Client: One tryptophan on a target helix is surrounded by aromatic and aliphatic side chains from my starting design. The target is a coil containing protein from unclassified Caudoviricetes, and the design is a helical minibinder of 89 residues.

Target sequence: MITVTLQQIKHARPCEGGWKKVLKANGGSKADFNKPFPLVSILDSNDLDDTLWVISSVKSMREHDEIWRKFSSWCALQNIDKISEYCSSEDYKLIVNWLETNDPDLRESAESAARSAAESAWSAAWSAARSAAESAAESAARSAARSAAWSARSAAESAWSAARSAWSAAESAQEKKLRDLLGGE

Starting design: MSAAAVANFLNHPSFMLSDPSIGSIPRNRRIQKRLDKVYERFKKAGQQDEFFQLLAESLETFKGKTPDEIAEEKFKLIDEMEKIVKELE

Folding the sequences together gives this model.
């Protein structure tokens, strides 16, 4: 069971809103600032973001760096299919193997392959955005609110709505995974 | 505006694969949450086209940069969008 104290959190200078929630959950005005409590409880009193903030900001959390690396690798793996077209099958397998094992012998080669694949994906996104910006500049020369404008907006809003749904699903999955890792300690 | 460009900006795998540190996760989530709040302000003002235009134009600033530098550019973009939407409200 990974634990933390209110004193450790306070020392890291938390935001007022997050601090009030964790303080209230741990005794409020009667809190014992040196009493250890389960880190996982912050998922319930606060949220995933505040829990991740404690993990990254409270110095004693570094004692558990292996667990945090495991969580980070798992998060990266949830998006691995998005780079498959930007790297060879050999590089893809190398990246997956490194993320699944955290084998230090694989790290340098896997990170290099991941950066190359990410840069290729980024370059493709850049080319698409440049083409869209050129089209938008031509449309901006016309009067707004035309049928072309509403058609382009509809596609962009659909992509934005899909991204919001993906963020929400990722948050839920990340919370569940972190709870499993923290509860198994 | 290309739907692919918007999707790639928001779900780009490079941020998860090239910077797998535990600290990058809350940073990326904060960026996503702030950007979503700014989008809602633009939408309430009827200015979604301006939001998507700013988003698309910003992708040029990420070329050749590290994950930390890209995160800084994203925070700068959000700050700029907040200033713009404040004038539109």
């Amino acid at each position: 069971m990974i634990t933390v104290t209110l004193q450790q959190i306070k020392h890291a200078r938390p935001c007022e809103g997050g601090w009030k929630k964790v303080l209230k959950a741990n005794g409020g005005s009667k809190a014992d600032f040196n009493k250890p409590f389960p880190l996982v409880s912050i998922l319930d009193s606060n949220d995933l973001d505040d829990t991740l903030w404690v993990i990254s900001s409270v110095k004693s959390m570094r004692e558990h760096d292996e667990i945090w690396r495991k969580f980070s690798s798992w998060c990266a793996l949830q998006n691995i299919d998005k780079i498959s077209e930007y790297c060879s099958s050999e590089d893809y397998k190398l990246i997956v193997n490194w993320l699944e094992t955290n084998d230090p012998d694989l790290r340098e080669s896997a990170e290099s392959a991941a950066r190359s694949a990410a840069e290729s994906a980024w370059s493709a996104a850049w080319s698409a955005a440049r083409s869209a910006a050129e089209s938008a500049a031509e449309s901006a020369a016309r009067s707004a609110a035309r049928s072309a404008a509403w058609s382009a907006r509809s596609a962009a809003e659909s992509a934005w709505s899909a991204a919001r749904s993906a963020w929400s699903a990722a948050e839920s999955a990340q919370e569940k995974k972190l709870r499993d890792l923290l509860g198994g300690e | 505006m290309s739907a692919a460009a918007v999707a790639n900006f928001l779900n780009h795998p490079s941020f998860m694969l090239s910077d797998p540190s535990i600290g990058s996760i809350p940073r990326n989530r904060r960026i996503q949450k702030r950007l979503d709040k700014v989008y809602e302000r633009f939408k309430k003002a009827g200015q979604q086209d301006e939001f998507f235009q700013l988003l698309a134009e910003s992708l040029e600033t990420f070329k050749g940069k590290t994950p930390d530098e890209i995160a800084e550019e994203k925070f700068k973009l959000i700050d700029e969008m907040e200033k713009i939407v404040k004038e539109l409200e």

Consultant: That is the target's Trp160, on an extended helical surface rich in tryptophan and alanine. Every structure and outcome here is a computed prediction, and no affinity is measured. Each variant is compared with the reference, the best design so far.

Client: What does I22K/R29Y do?

Consultant: It is predicted to be deleterious. In the starting design, binder Ile22 nestles among the target's Ile55, Trp68 and Phe71, while binder Arg29 forms salt bridges with target Asp49 and Glu171. The variant has no reliable docked arrangement, so its contacts cannot be read. Putting a charge into a hydrophobic pocket is plausibly costly, but either swap could be responsible.

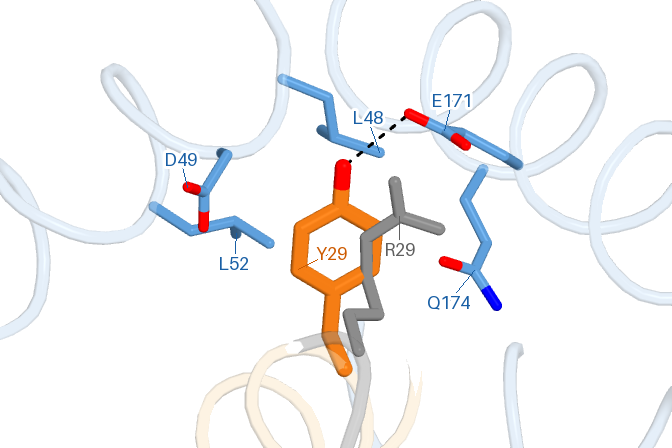
R29Y near target Leu48, Asp49, Leu52, Glu171 and Gln174, with the old side chain gray, the new one orange and target residues blue. Dashes in these pictures mark polar contacts in a single prediction; the text follows the consensus of the predictions, so the two can differ.

Client: And L10A/K74H?

Consultant: This pair is predicted to be beneficial and becomes the reference. Binder Leu10 touches the target's Trp160, Ala163 and Trp167, whereas alanine keeps only Trp167. Binder His74 meets target Trp122, where lysine had no stable partner, and binder Leu55 now reaches target Trp160. The smaller side chain may let its neighbours settle, or the histidine ring may suit tryptophan; the two effects cannot be separated.

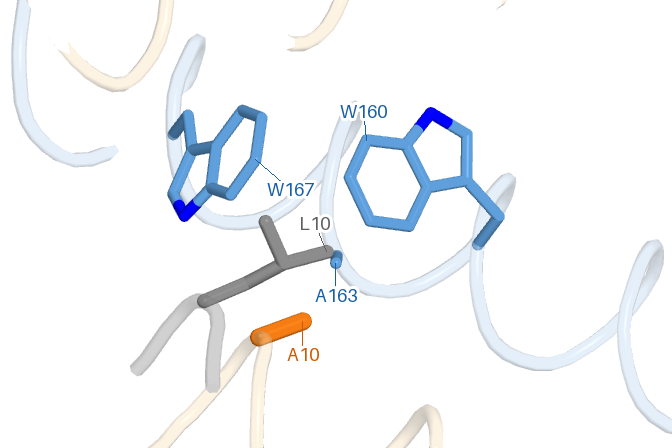
L10A beside target Trp160, Ala163 and Trp167.

Client: What about Q32E/F51Y?

Consultant: The predicted effect is negative. Binder position 32 still lies against target Trp167, and position 51 against target Trp160, but binder Asp36 loses its hydrogen bond to Trp160. Adding a charge and a hydroxyl beside these rings may be unfavourable, since polar groups shed water at a cost.

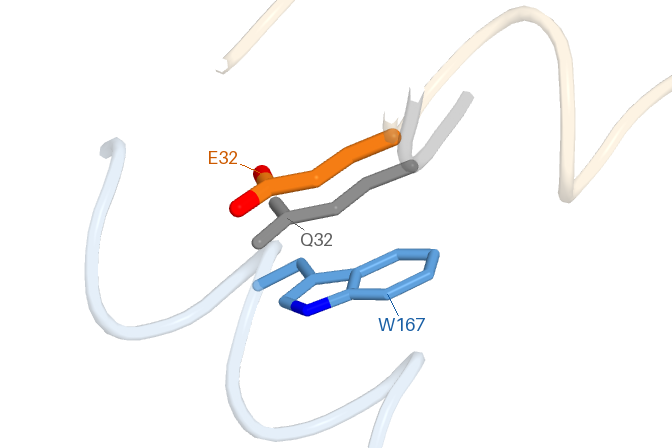
Q32E next to target Trp167.

Client: How does A7I/L17Y fare?

Consultant: It is predicted to be neutral. Binder Leu17 rests on the target's Ala76, Ile80 and Ile83, while tyrosine finds no lasting contact. Neither does binder Ile7, replacing an alanine that only grazed target Ala159. The binder also shifts position, and the contacts do not explain why losing the leucine's packing costs so little.

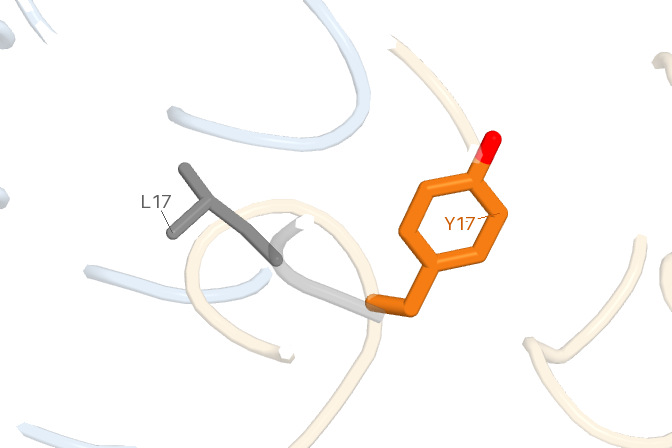
L17Y, with the old binder laid onto the new pose and no target residue close enough to draw.

Client: What happens with H12F/I25L?

Consultant: No real change is predicted. Phenylalanine at binder position 12 stays against target Trp122 but gives up histidine's hydrogen bonds to it and the contact with target Ala121. Binder Leu25 keeps target Phe71 and Cys75 while losing Leu52 and Ser72. New contacts from binder Asn11 and Phe15 to target Lys82 may compensate.

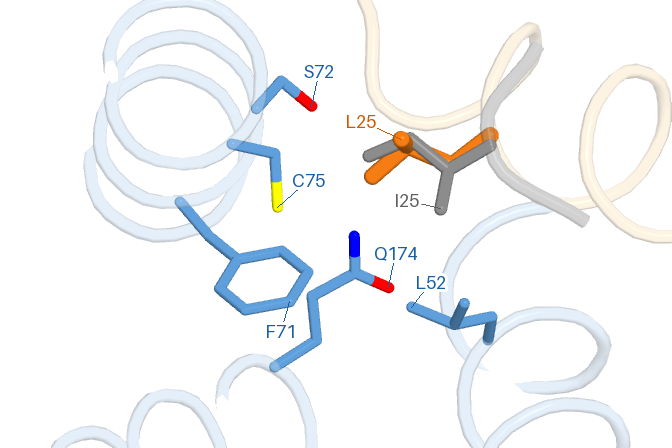
I25L among target Leu52, Phe71, Ser72, Cys75 and Gln174.

Client: And I22K/K63R?

Consultant: That is expected to hurt. Binder Lys22 holds none of isoleucine's contacts with target Ile55, Trp68 and Phe71, and the backbone hydrogen bond to target Ser72 goes too. Binder Arg63 gains target Trp126, which lysine did not engage. Both variants containing I22K fall behind, suggesting that this pocket needs a hydrophobic occupant, although the swap never appears alone.

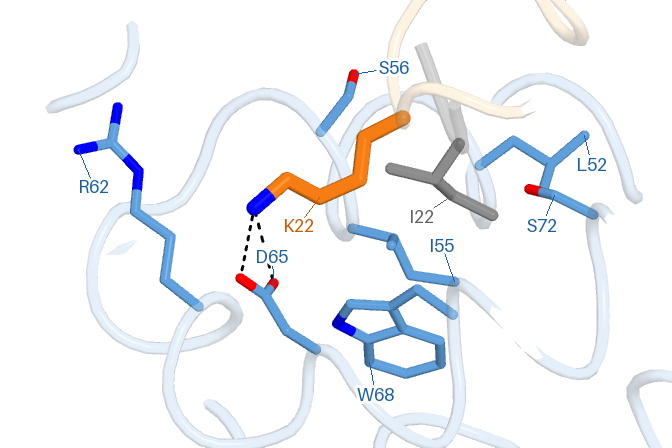
I22K with target Leu52, Ile55, Ser56, Arg62, Asp65, Trp68 and Ser72.

Client: What comes of E60R/K63Y?

Consultant: The prediction is neutral. Binder Arg60 lies against target Trp126, which glutamate only brushed, and binder Tyr63 reaches target Glu119. Arginine often stacks well on tryptophan, but binder Leu59 loses target Trp122, so the gains and the loss may cancel.

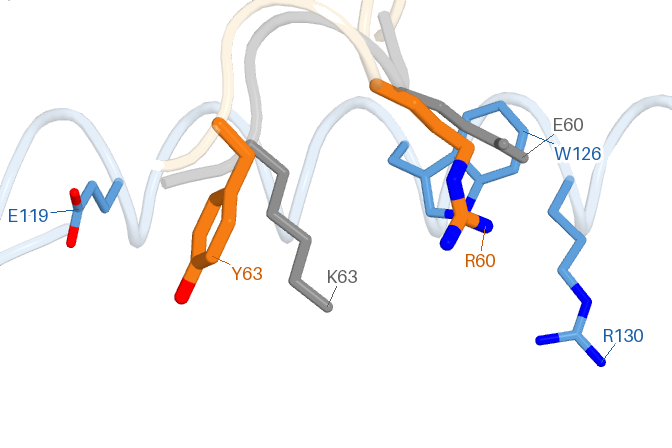
E60R and K63Y near target Glu119, Trp126 and Arg130.

Client: And K33N/K63Y?

Consultant: Here the predicted effect is negative. Binder Lys33's salt bridge to target Asp49 becomes a hydrogen bond from asparagine, binder Tyr63 touches target Ser123, and binder Asp36 loses its hydrogen bond to target Trp160. Since K63Y also appears in a neutral variant, the likelier cause is removing a positive charge that faces an acidic patch.

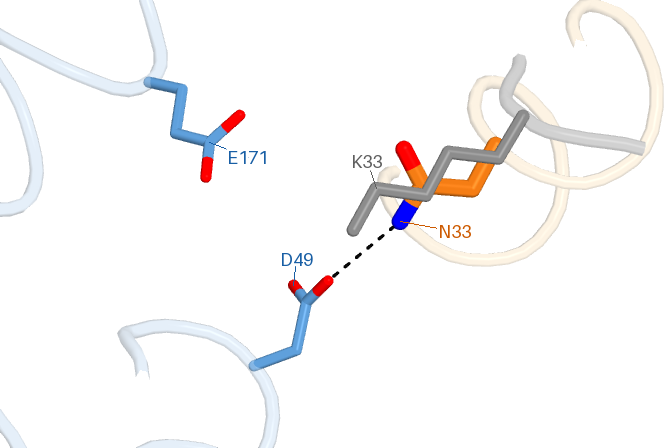
K33N facing target Asp49 and Glu171.

Client: What about Y39N/A56S?

Consultant: It is predicted to be deleterious. Binder Asn39 still touches target Trp160, but a small amide offers much less surface than tyrosine's ring. Binder position 56 remains marginal, skimming target Ala133 and Trp150 instead of Ala129. Binder Leu55 also loses target Trp160. Thinner cover over that tryptophan is a plausible cause, though the serine may contribute.

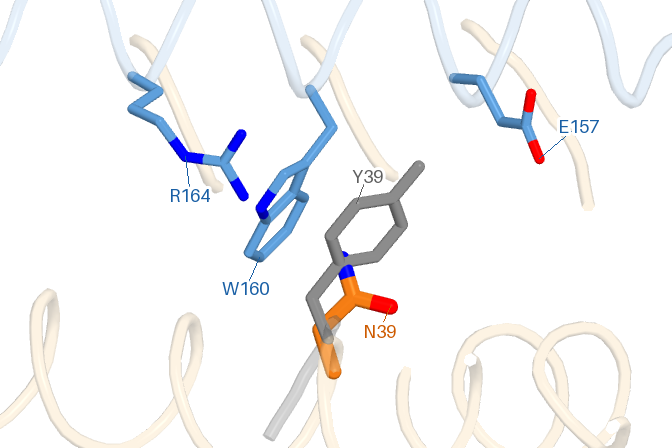
Y39N beside target Glu157, Trp160 and Arg164.

Client: How does M1L/A10V compare?

Consultant: This variant is expected neither to help nor to hurt. Binder Met1 only skirts target Ala132, Ala152 and Ala156, and leucine finds no steady partner. Valine at binder position 10 loses alanine's contact with target Trp167 as the binder shifts. Neither old contact appears essential.

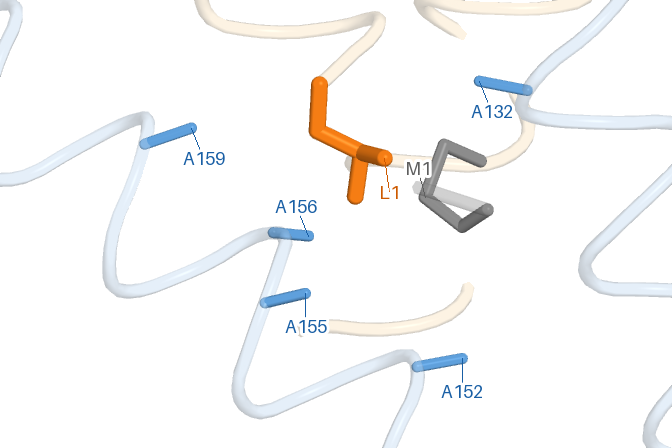
M1L near target Ala132, Ala152, Ala155, Ala156 and Ala159, with the old binder laid onto the new pose.

Client: What does P26L/R29N do?

Consultant: The predicted effect is strongly positive, and this becomes the reference, keeping L10A/K74H. Binder Pro26 touches only target Leu52, whereas leucine also reaches target Asp49 and Trp53. Binder Asn29 trades arginine's salt bridges for hydrogen bonds to target Asp49 and Gln174. Binder Lys33 picks up the salt bridge to target Glu171, and binder Ser18 gains target Ala114 and Arg115.

Client: Why might that be favourable?

Consultant: Leucine offers more hydrophobic surface and, unlike proline, has a backbone NH to support the helix. The short asparagine may leave room for lysine to serve both acids. These are inferences, and neither swap can take the credit alone.

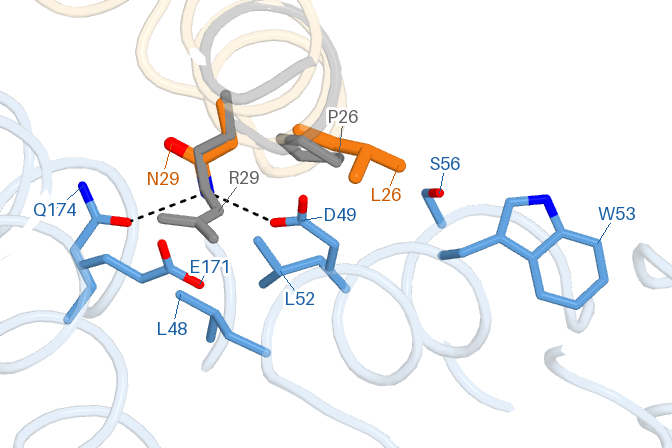
R29N and P26L with target Leu48, Asp49, Leu52, Trp53, Ser56, Glu171 and Gln174.

Client: And S18P/L35F?

Consultant: It is predicted to be neutral. Binder Pro18 keeps target Arg115 and exchanges Ala114 for Ala118, while binder Phe35 sits against target Trp160 as leucine does. Binder Phe9 gains target Trp126 and Ala129, but binder Asp19 comes near the like-charged target Glu111, and some hydrophobic contacts elsewhere lapse. The changes seem to balance.

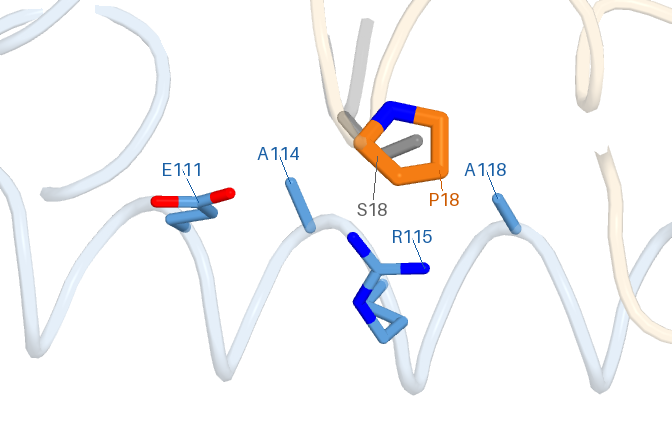
S18P near target Glu111, Ala114, Arg115 and Ala118.

Client: What about I25V/P67T?

Consultant: The prediction stays about level. The shorter valine at binder position 25 retains target Ser72 and Cys75 but no longer reaches Leu52 or Phe71. Binder Thr67 loses proline's faint contact with target Arg115. With leucine also tolerated, position 25 appears to accept several aliphatic shapes.

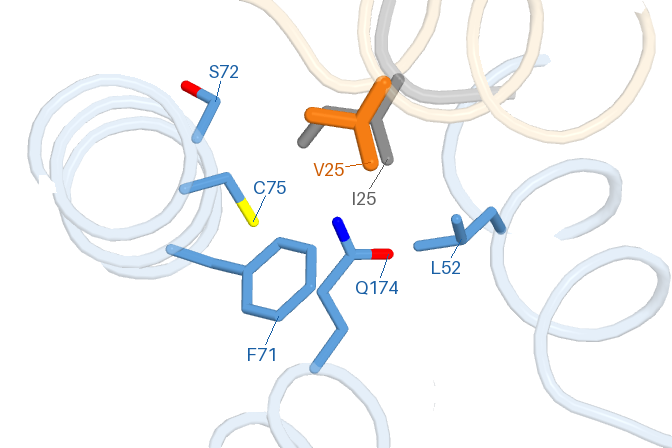
I25V among target Leu52, Phe71, Ser72, Cys75 and Gln174.

Client: How does A5I/M16L fare?

Consultant: It is expected to help, and both swaps join the reference. Binder Ala5 has no stable contact in the preceding design, but isoleucine reaches target Ala129, Ala133 and Trp150. Binder Leu16 keeps target Ala76 and drops methionine's contact with Cys75. Binder Gln53 also gains a hydrogen bond to target Trp150. Small target alanines plausibly leave space for isoleucine to fill, although its contribution is not isolated.

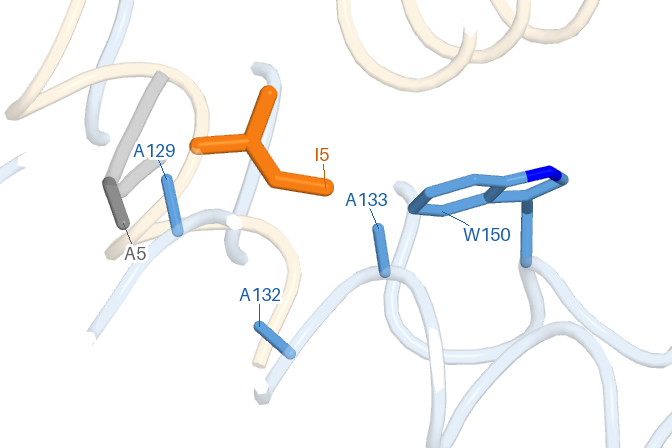
A5I with target Ala129, Ala132, Ala133 and Trp150, the old binder laid onto the new pose.

Client: And N8V/N11F?

Consultant: No appreciable effect is predicted. Binder Val8 keeps target Ala125 and Ala129 but cannot make asparagine's hydrogen bond to the backbone of target Trp126. Binder Phe11 finds no firm contact where asparagine was already peripheral. Binder Ile5 and Gln53 also lose their contact and hydrogen bond, respectively, with target Trp150. The contacts do not explain why these losses are tolerated.

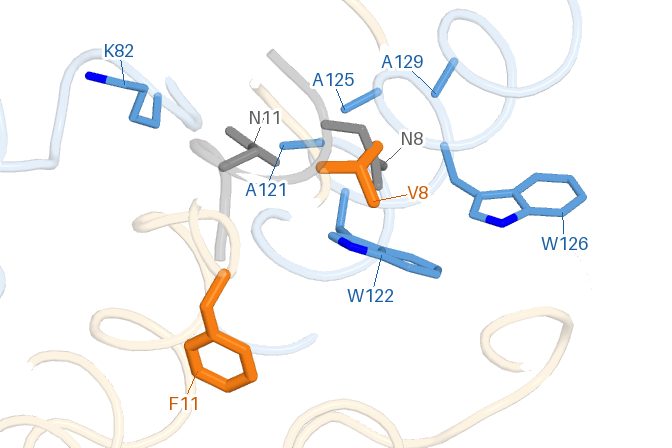
N8V and N11F near target Lys82, Ala121, Trp122, Ala125, Trp126 and Ala129.

Client: Which design is best overall?

Consultant: The one carrying A5I/L10A/M16L/P26L/R29N/K74H. It is predicted to be far better than the start, with a confidently modelled interface.

Final design: MSAAIVANFANHPSFLLSDPSIGSILRNNRIQKRLDKVYERFKKAGQQDEFFQLLAESLETFKGKTPDEIAEEHFKLIDEMEKIVKELE

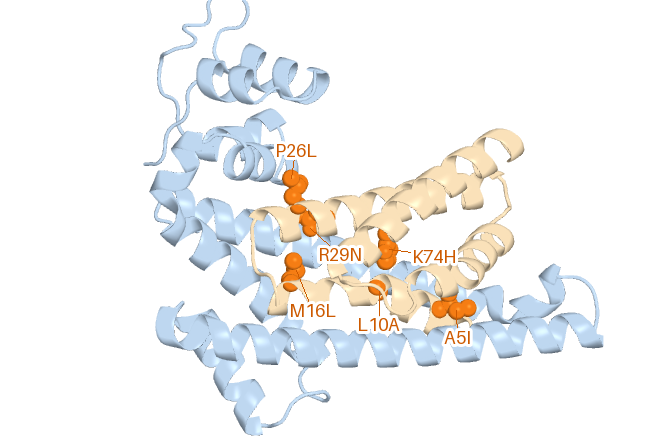
The whole final complex, with the target pale blue, the binder pale orange and side chains that differ from the start as orange spheres.

Client: So what does this target want from a binder?

Consultant: The predictions favor hydrophobic side chains at several separate patches. Binder Ile22 fills the pocket formed by target Leu52, Ile55, Trp68 and Phe71, with an aliphatic residue at position 25 beside it and Leu26 reaching target Trp53. Binder Leu35, Tyr39, Phe51 and Phe52 cover target Trp160, and binder Ile5 occupies the alanine-rich space beside target Trp150.

They also favor matched polar partners around those patches. Binder Lys33 faces target Asp49 and Glu171, with a short hydrogen-bonding asparagine at position 29, while binder Asp36 and Glu40 pair with target Arg164.

The changes to avoid, all inferred from paired swaps, are a charge at binder position 22, loss of the positive charge at 33, a small polar residue at 39, and added polarity at 32 and 51 together. Extra bulk at 7 or 11, where it finds no target surface to rest on, brings no predicted gain.